The surface covered by the binder was a stretch of β-sheet rich in aromatic and aliphatic side chains, together with a neighbouring helix and loops. It belonged to a Zn-ribbon domain-containing OB-fold protein from Eubacteriales. All structures and binding outcomes described here were computational estimates, and none was measured.

Target sequence: MEGGQKMSLDYNKPLPKPQKWSQEFWNGTKINKLLLKKCKECGHLDFPPYMFCTECMSPESEWVESTGKGIIYSFSTTYLGAPPAFIKGQPYTLIFVDLEEGVRILSKIVDCEVTDVKIGMKVEAVFDAVTEDTTLVMFRPVK

Starting minibinder, 63 residues: DNERERLVRILKAVAVLAAYGLDDYENEEVKEAIRILQEALGLDREGVIEWFKFHKNFFLPDQ

In silico complex, binder last:
């Protein structure tokens, strides 16, 4: 925990906007790679990438490529009661995915009917170029 | 499962905030979503706002 020795009492708060800490992740998504941040001190894998390891507070990390495969641990489809102008299109089906590497990711399922989403369903990463500069990682059913 | 239920509550609240936006202060669904996240994450209101802004950047389009 060399780089984190001086951290304050409220370390469990969400980190401030760590854009420098996430640049490699975003570069990876543009070439269809899901990168996880692995702590060099304790081996813990983090997502999203934080400045410090969430287990041991070390600033020493490396990027490792995920297979992008996992299972749905939990999901929720929410139908909003607001007029369509406030709902922004389709209802959202958000998921927590347990990746093969043991990392849990909050994401969105695509290419799947909302009635077909199930706990334990096998999913794989999909890379959606939503703008010229930004590619998001979402998940779709396998097979 | 208590952890699975906690995560489901988080997902529902995130969907509300993503759909309406944090600045829809009079929206009762937004107020409730923030309250749910405060409870599920153990954060105050400001902590929830920062948590949501940070996490949304990795799976939702920027508005």
């Amino acid at each position: 925990m060399e780089g984190g020795q001086k951290m304050s009492l409220d370390y469990n708060k969400p980190l401030p906007k760590p854009q420098k800490w996430s640049q490699e992740f975003w570069n990876g998504t543009k070439i269809n790679k899901l990168l996880l941040k692995k702590c060099k001190e304790c081996g813990h894998l983090d997502f999203p990438p934080y400045m410090f390891c969430t287990e041991c507070m070390s600033p020493e990390s490396e990027w490792v490529e995920s297979t992008g495969k996992g299972i749905i641990y939990s999901f929720s489809t929410t139908y909003l009661g607001a007029p369509p102008a406030f709902i922004k299109g389709q209802p959202y089906t958000l998921i927590f995915v347990d990746l093969e590497e043991g990392v849990r990711i909050l994401s969105k399922i695509v290419d799947c009917e909302v009635t077909d989403v199930k706990i334990g369903m096998k999913v794989e990463a999909v890379f959606d170029a939503v703008t010229e500069d930004t590619t998001l990682v979402m998940f779709r059913p396998v097979k | 499962d208590n952890e699975r239920e906690r995560l489901v509550r988080i997902l529902k609240a995130v969907a509300v905030l993503a759909a309406y936006g944090l600045d829809d202060y009079e929206n009762e669904e937004v107020k409730e979503a923030i309250r749910i996240l405060q409870e599920a994450l153990g954060l105050d209101r400001e902590g929830v706002i920062e948590w949501f802004k940070f996490h949304k950047n990795f799976f939702l389009p920027d508005q």

Helix 1 of the binder laid L7, I10, L11 and V14 across the target's sheet, while helix 3 presented W51, F54, H55, F58 and F59. Each design was made from the best one so far, called the template.

## Design 1: position 58

The mutation of F to Y at position 58, in helix 3, lowered predicted affinity. The phenylalanine had nestled among target F25, W26, F47, P48 and P49, whereas the tyrosine lay against target S107 and V137 in a shifted pose. The nonpolar cluster probably accommodated a hydroxyl poorly, since burying one is costly without a hydrogen-bond partner. The starting design remained the template.

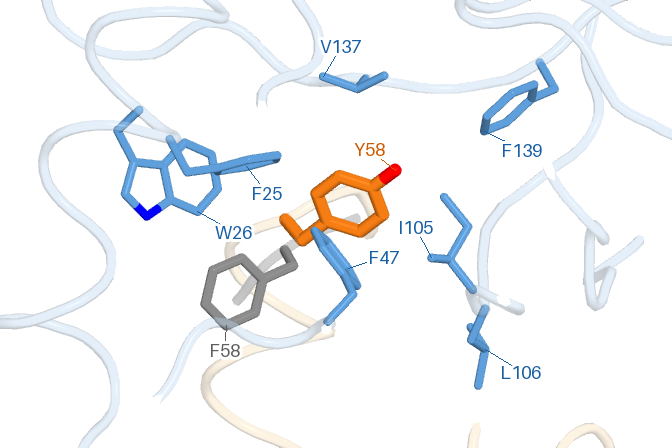
F to Y at position 58 near target F25, W26 and F47, with the old side chain gray, the new one orange and target residues blue. The close-ups each come from a single predicted structure, whose polar contacts are dashed; the text counts only contacts that most of the models share.

## Design 2: positions 51 and 54

Changing W to M at position 51 and F to W at position 54 gave much lower predicted affinity. In helix 3, W51 had rested on target L106, and F54 on target P48 and Y50. The mutant could not be placed reliably. Removing one ring system while enlarging another may have spoiled the fit of this helix face, although neither mutation was tested alone.

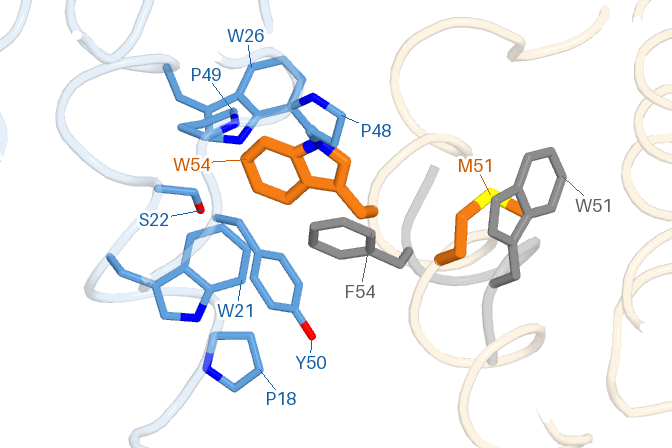
W to M at position 51 and F to W at position 54, with target W21, P48 and Y50.

## Design 3: position 60

With L to F at position 60, in the loop after helix 3, predicted affinity was higher. Both side chains only grazed target L136, so local contacts did not explain the gain. The binder shifted, however, bringing its F54 against target S22 and its D62 into a salt bridge with target K108. The benefit may thus have been indirect. This design became the template.

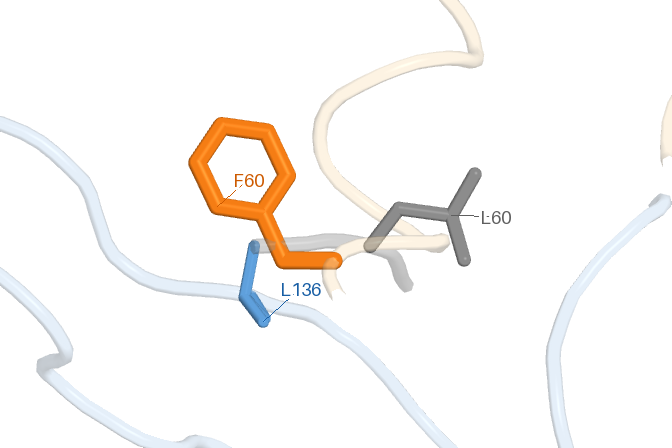
L to F at position 60 beside target L136, with the old binder superimposed on the new pose.

## Design 4: positions 10 and 50

Combining I to V at position 10 with E to A at position 50 left predicted affinity about the same. In helix 1, the smaller valine still reached target F96. In helix 3, alanine gave up the glutamate's hydrogen bond and packing with target W21. Elsewhere, binder F59 met target K108 and binder F60 met target Y92, while the salt bridge from binder D62 disappeared. Gains and losses may have cancelled, and the template was kept.

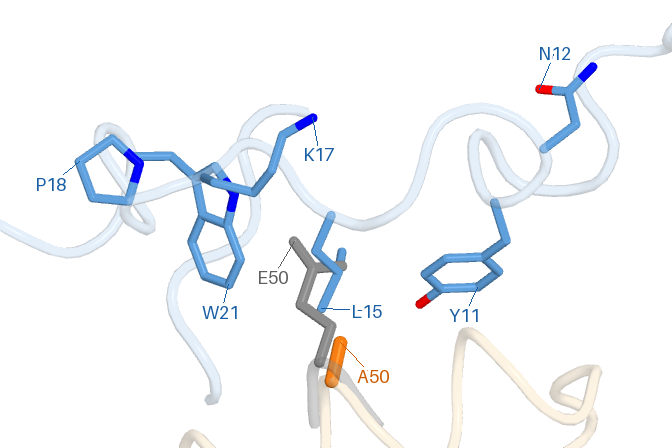
E to A at position 50, with target K17, P18 and W21.

## Design 5: positions 3 and 11

Two mutations in helix 1, E to D at position 3 and L to R at position 11, sharply lowered predicted affinity. No dependable pose emerged. Binder E3 had formed a salt bridge with target R104, and binder L11 had been surrounded by target F75, S76, L94, I95, F96 and L106. A charge in that largely hydrophobic pocket was the likelier cause, but the shorter reach of aspartate could also have contributed.

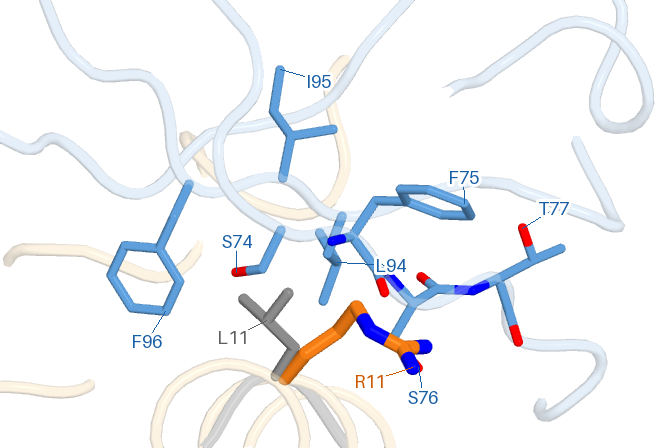
L to R at position 11, overlaid on the earlier pose among target F75, L94 and F96.

## Design 6: positions 4 and 50

When R to V at position 4 accompanied E to N at position 50, predicted affinity was far lower. In helix 1, valine still touched target Y73 but lost the arginine's hydrogen bond to that residue's backbone and its contact with target I119. The pose shifted, and neither N50 nor F54 of the binder held on to target W21. A short nonpolar side chain plausibly could not replace arginine, though its effect was not separated from that of N50.

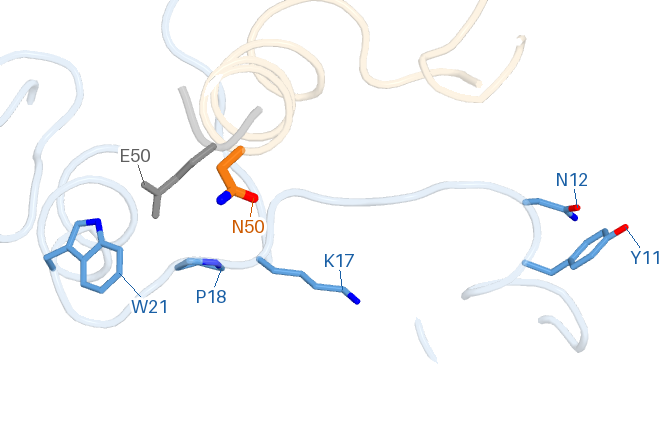
E to N at position 50 near target N12, P18 and W21.

## Design 7: position 59

On its own, F to G at position 59 made predicted affinity much lower. The ring had extended from helix 3 to target L94, L106 and S107, whereas glycine merely brushed target L136. The binder moved, losing the contact of its F54 with target W21 and the salt bridge to target K108. Glycine probably left a gap over the sheet, and its flexibility may also have loosened the helix.

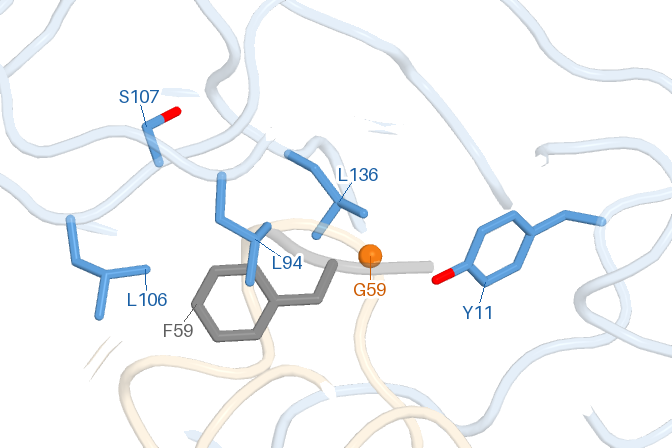
F to G at position 59, with target L94, L106, S107 and L136.

## Design 8: position 50

The mutation of E to Q at position 50 resulted in lower predicted affinity. Glutamine did not retain the interaction with target W21, but neither had alanine in design 4, which suffered no net penalty. That loss alone was therefore an incomplete explanation. The accompanying shift may have mattered more, as it separated binder F58 from target S107 and binder F59 from target L94.

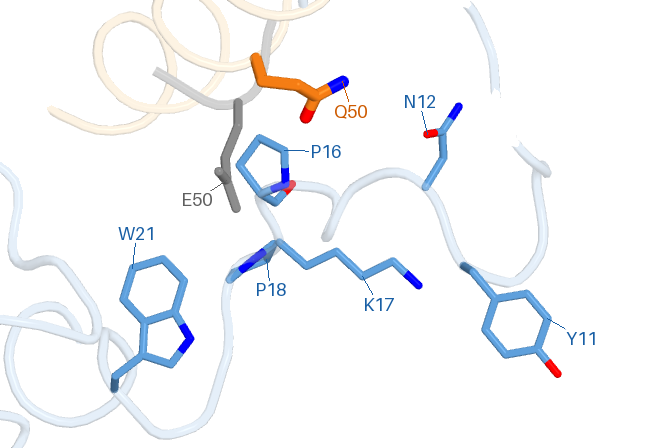
E to Q at position 50 alongside target K17, P18 and W21.

## Design 9: positions 29 and 57

After E to D at position 29 and N to S at position 57, predicted affinity fell steeply. Residue 29, in helix 2, had no lasting target contact in either form. In helix 3, N57 had leaned on target W26, while serine only skimmed target P16 and L136 in an altered pose. Lost packing against the tryptophan was one possible cause, and the weaker helix-forming tendency of aspartate was another.

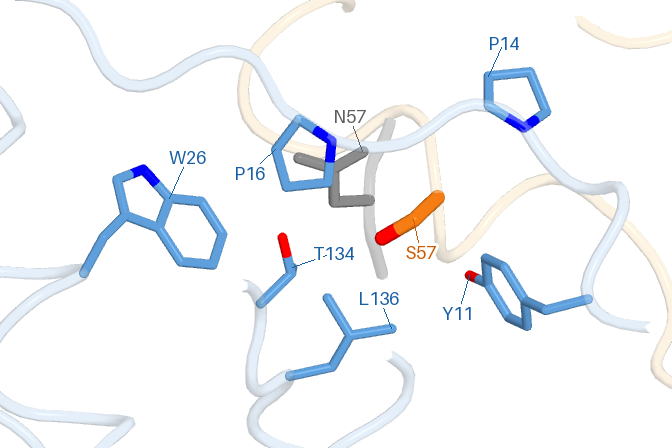
N to S at position 57, with target P16, W26 and L136.

## Design 10: positions 41 and 42

Introducing L to A at position 41 and G to A at position 42 produced far lower predicted affinity. The binder's placement became uncertain, although neither original residue, at the end of helix 2 and in the following loop, had steadily engaged the target. The damage may have been internal: leucine often supports a helical core, and glycine permits turns that other residues strain to make.

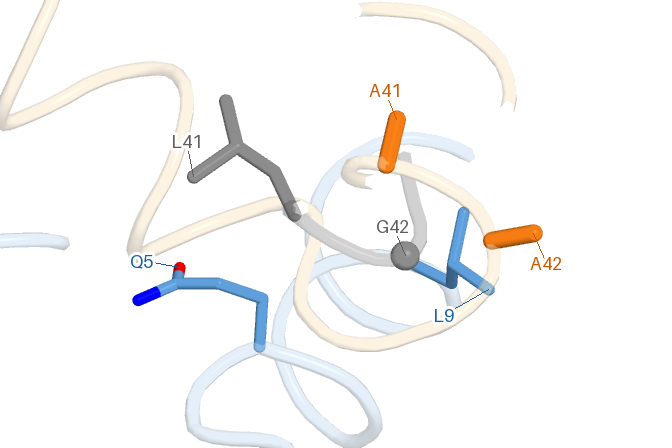
L to A at position 41 and G to A at position 42, overlaid on the earlier pose near target Q5 and L9.

## Design 11: positions 42 and 47

Pairing G to W at position 42 with G to Y at position 47 lowered predicted affinity greatly. Neither glycine had held the target, nor did the tryptophan, while the tyrosine in helix 3 reached target L9. In the shifted pose, helix 1 gained contacts with target P83 and F86 but lost those with T78 and L80, and the salt bridge to target K108 broke. The added bulk may have distorted the turn leading into helix 3.

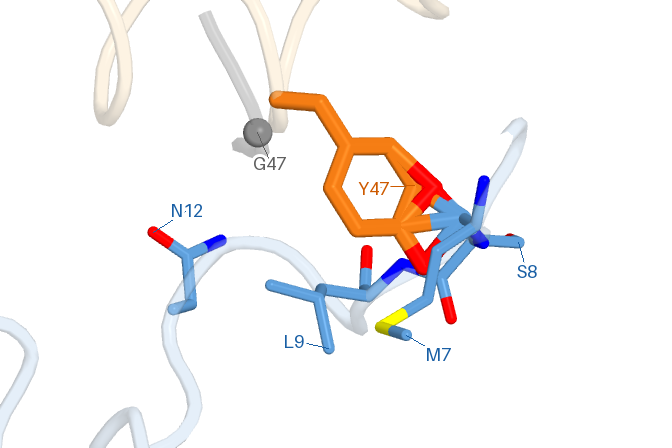
G to Y at position 47 near target M7, S8 and L9.

## Design 12: positions 58 and 59

Changing F to L at position 58 and F to I at position 59 gave higher predicted affinity. Leucine kept the contacts with target F25, W26 and F47, and exchanged those with I105, L106 and S107 for packing and a backbone-to-backbone hydrogen bond with target V137. Isoleucine left target L94 and L106, stayed against S107 and formed a backbone hydrogen bond with target K108.

The repositioned binder also brought its F60 onto target Y92, while giving up contact with target L80 and the salt bridge to K108. Smaller hydrophobic side chains perhaps let the end of helix 3 approach the strands closely enough for its backbone to bond. Neither mutation could be credited alone, and both entered the new template.

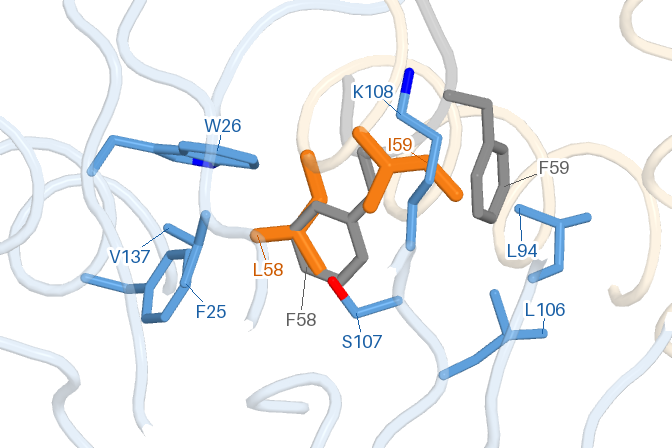
F to L at position 58 and F to I at position 59 near target W26, K108 and V137, with the old binder superimposed on the new pose.

## Design 13: position 23

With D to E at position 23, predicted affinity was essentially unchanged. The aspartate, in the loop after helix 1, had made only glancing contact with target Y11, and glutamate found no stable partner. Although the pose shifted, the length of this peripheral acidic side chain seemed to matter little. Design 12 remained the template.

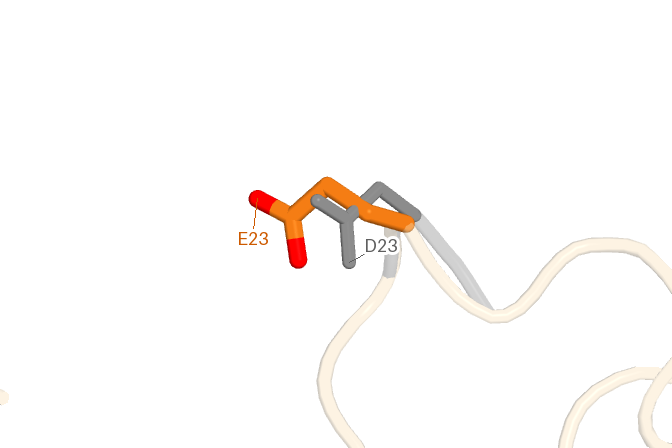
D to E at position 23, with the old binder superimposed on the new pose and no target residue near enough to draw.

## Design 14: positions 7 and 59

The combination of L to R at position 7 and I to F at position 59 drove predicted affinity much lower. Like leucine, the arginine in helix 1 lay against target Y73, F96 and R104, but it placed a positive charge beside that of R104. Phenylalanine spread over target L94, L106, S107, K108 and M138, yet lacked the backbone hydrogen bond. Because earlier templates had tolerated F59, charge repulsion was a likely contributor, though it was not isolated.

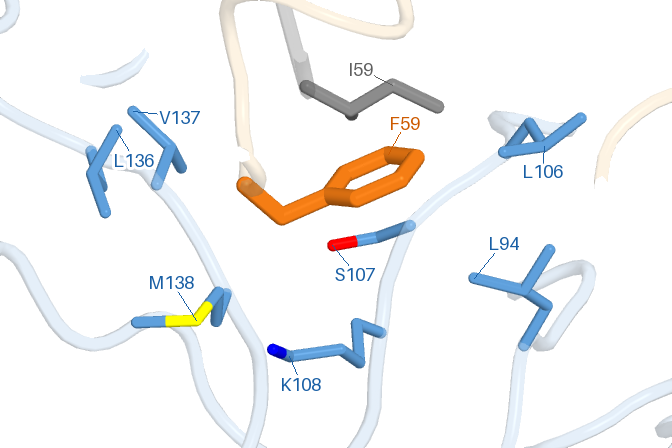
I to F at position 59 among target L94, L106, K108 and M138.

## Design 15: positions 15 and 25

For A to V at position 15 together with Y to W at position 25, predicted affinity was lower. Valine in helix 1 added target Y92 and L94 to the existing contact with T78, and the loop tryptophan reached target Y11, where tyrosine had made no persistent contact. Meanwhile, binder I59 lost its backbone hydrogen bond to target K108. The extra packing may have come at the expense of the seating of helix 3.

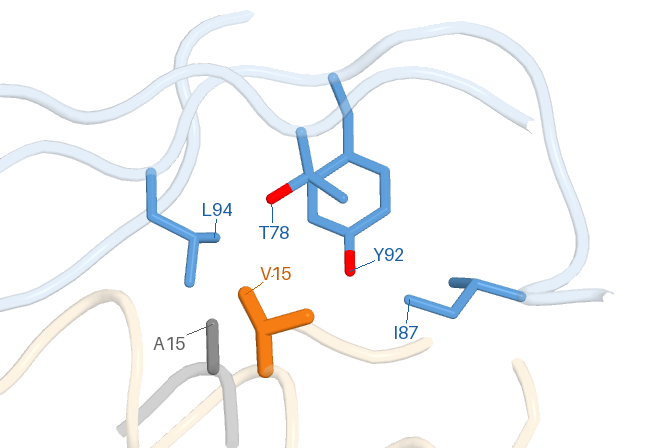
A to V at position 15, with target T78, Y92 and L94.

## Design 16: positions 58 and 59

Mutating L to I at position 58 and I to V at position 59 reduced predicted affinity. Isoleucine still met target F25, W26 and F47, and valine touched target L94 and S107, but the hydrogen bonds to target V137 and K108 were both absent. Even similar hydrophobic residues were apparently not interchangeable here, perhaps because branching and length determined where the backbone could sit.

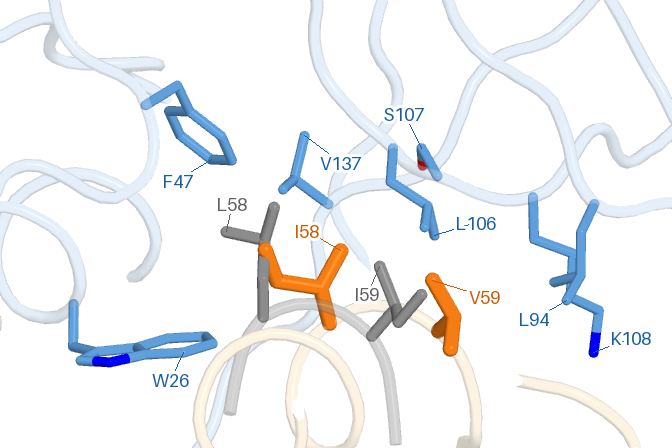
L to I at position 58 and I to V at position 59, with target W26, K108 and V137.

## Design 17: positions 44 and 62

Two loop mutations, D to S at position 44 and D to P at position 62, raised predicted affinity. Residue 44 had no regular contact with the target before or after. Binder D62, whose salt bridge was already gone in the template, had scarcely reached target T134, whereas proline settled against both T131 and T134. Proline may also have stiffened the tail, although a contribution from serine could not be excluded. Both mutations were kept.

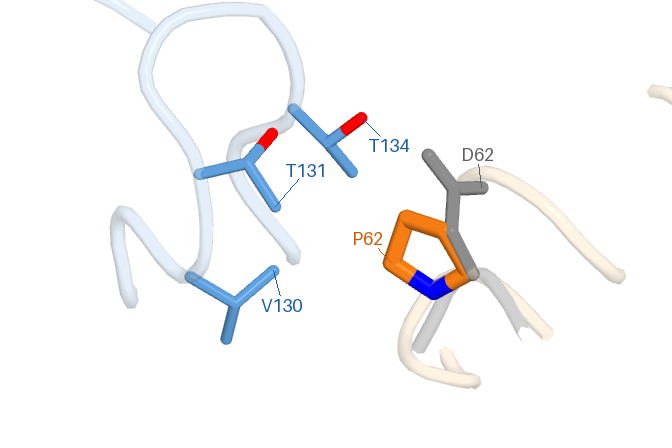
D to P at position 62 beside target V130, T131 and T134.

## The resulting binder

Design 17 was the best overall, with a confidently modelled interface and much higher predicted affinity than the start. It carried D to S at position 44, F to L at position 58, F to I at position 59, L to F at position 60 and D to P at position 62.

Final sequence: DNERERLVRILKAVAVLAAYGLDDYENEEVKEAIRILQEALGLSREGVIEWFKFHKNLIFPPQ

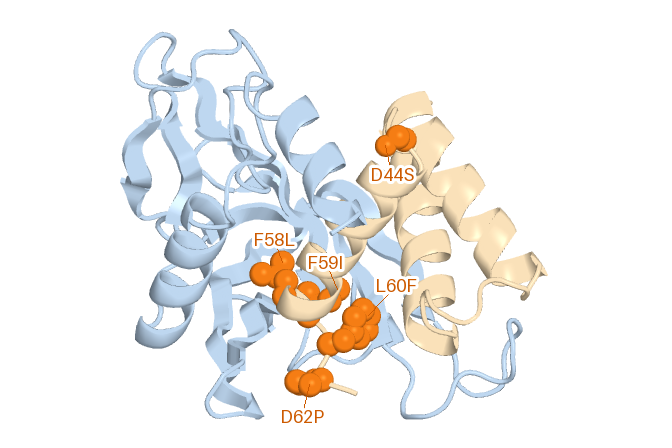
The whole final complex, with the target pale blue, the binder pale orange and side chains that differ from the start as orange spheres.

In helix 1, the predictions favored an aliphatic face against the target's sheet: L7 and I10 on target F96, V14 on target L94, and L11 in the pocket that included both. At its edge, binder E3 paired with target R104, and binder R4 reached the backbone of target Y73. In helix 3, the favored designs retained aromatic W51 and F54 around target P48, with binder N57 against target W26.

Beyond these, the predictions preferred leucine at position 58 and isoleucine at position 59, which combined hydrophobic packing with backbone hydrogen bonds to target V137 and K108. In the tail, they favored F60 against target Y92 and P62 against target T131 and T134.

The changes to avoid, several of them tested only in pairs, were positive charge at positions 7 and 11, short side chains at 4 and 57, tyrosine at 58, glycine at 59, glutamine at 50, and replacement of the aromatic pair at 51 and 54 or the glycines at 42 and 47. Extra packing did not raise predicted affinity in designs that lost the backbone hydrogen bond to target K108.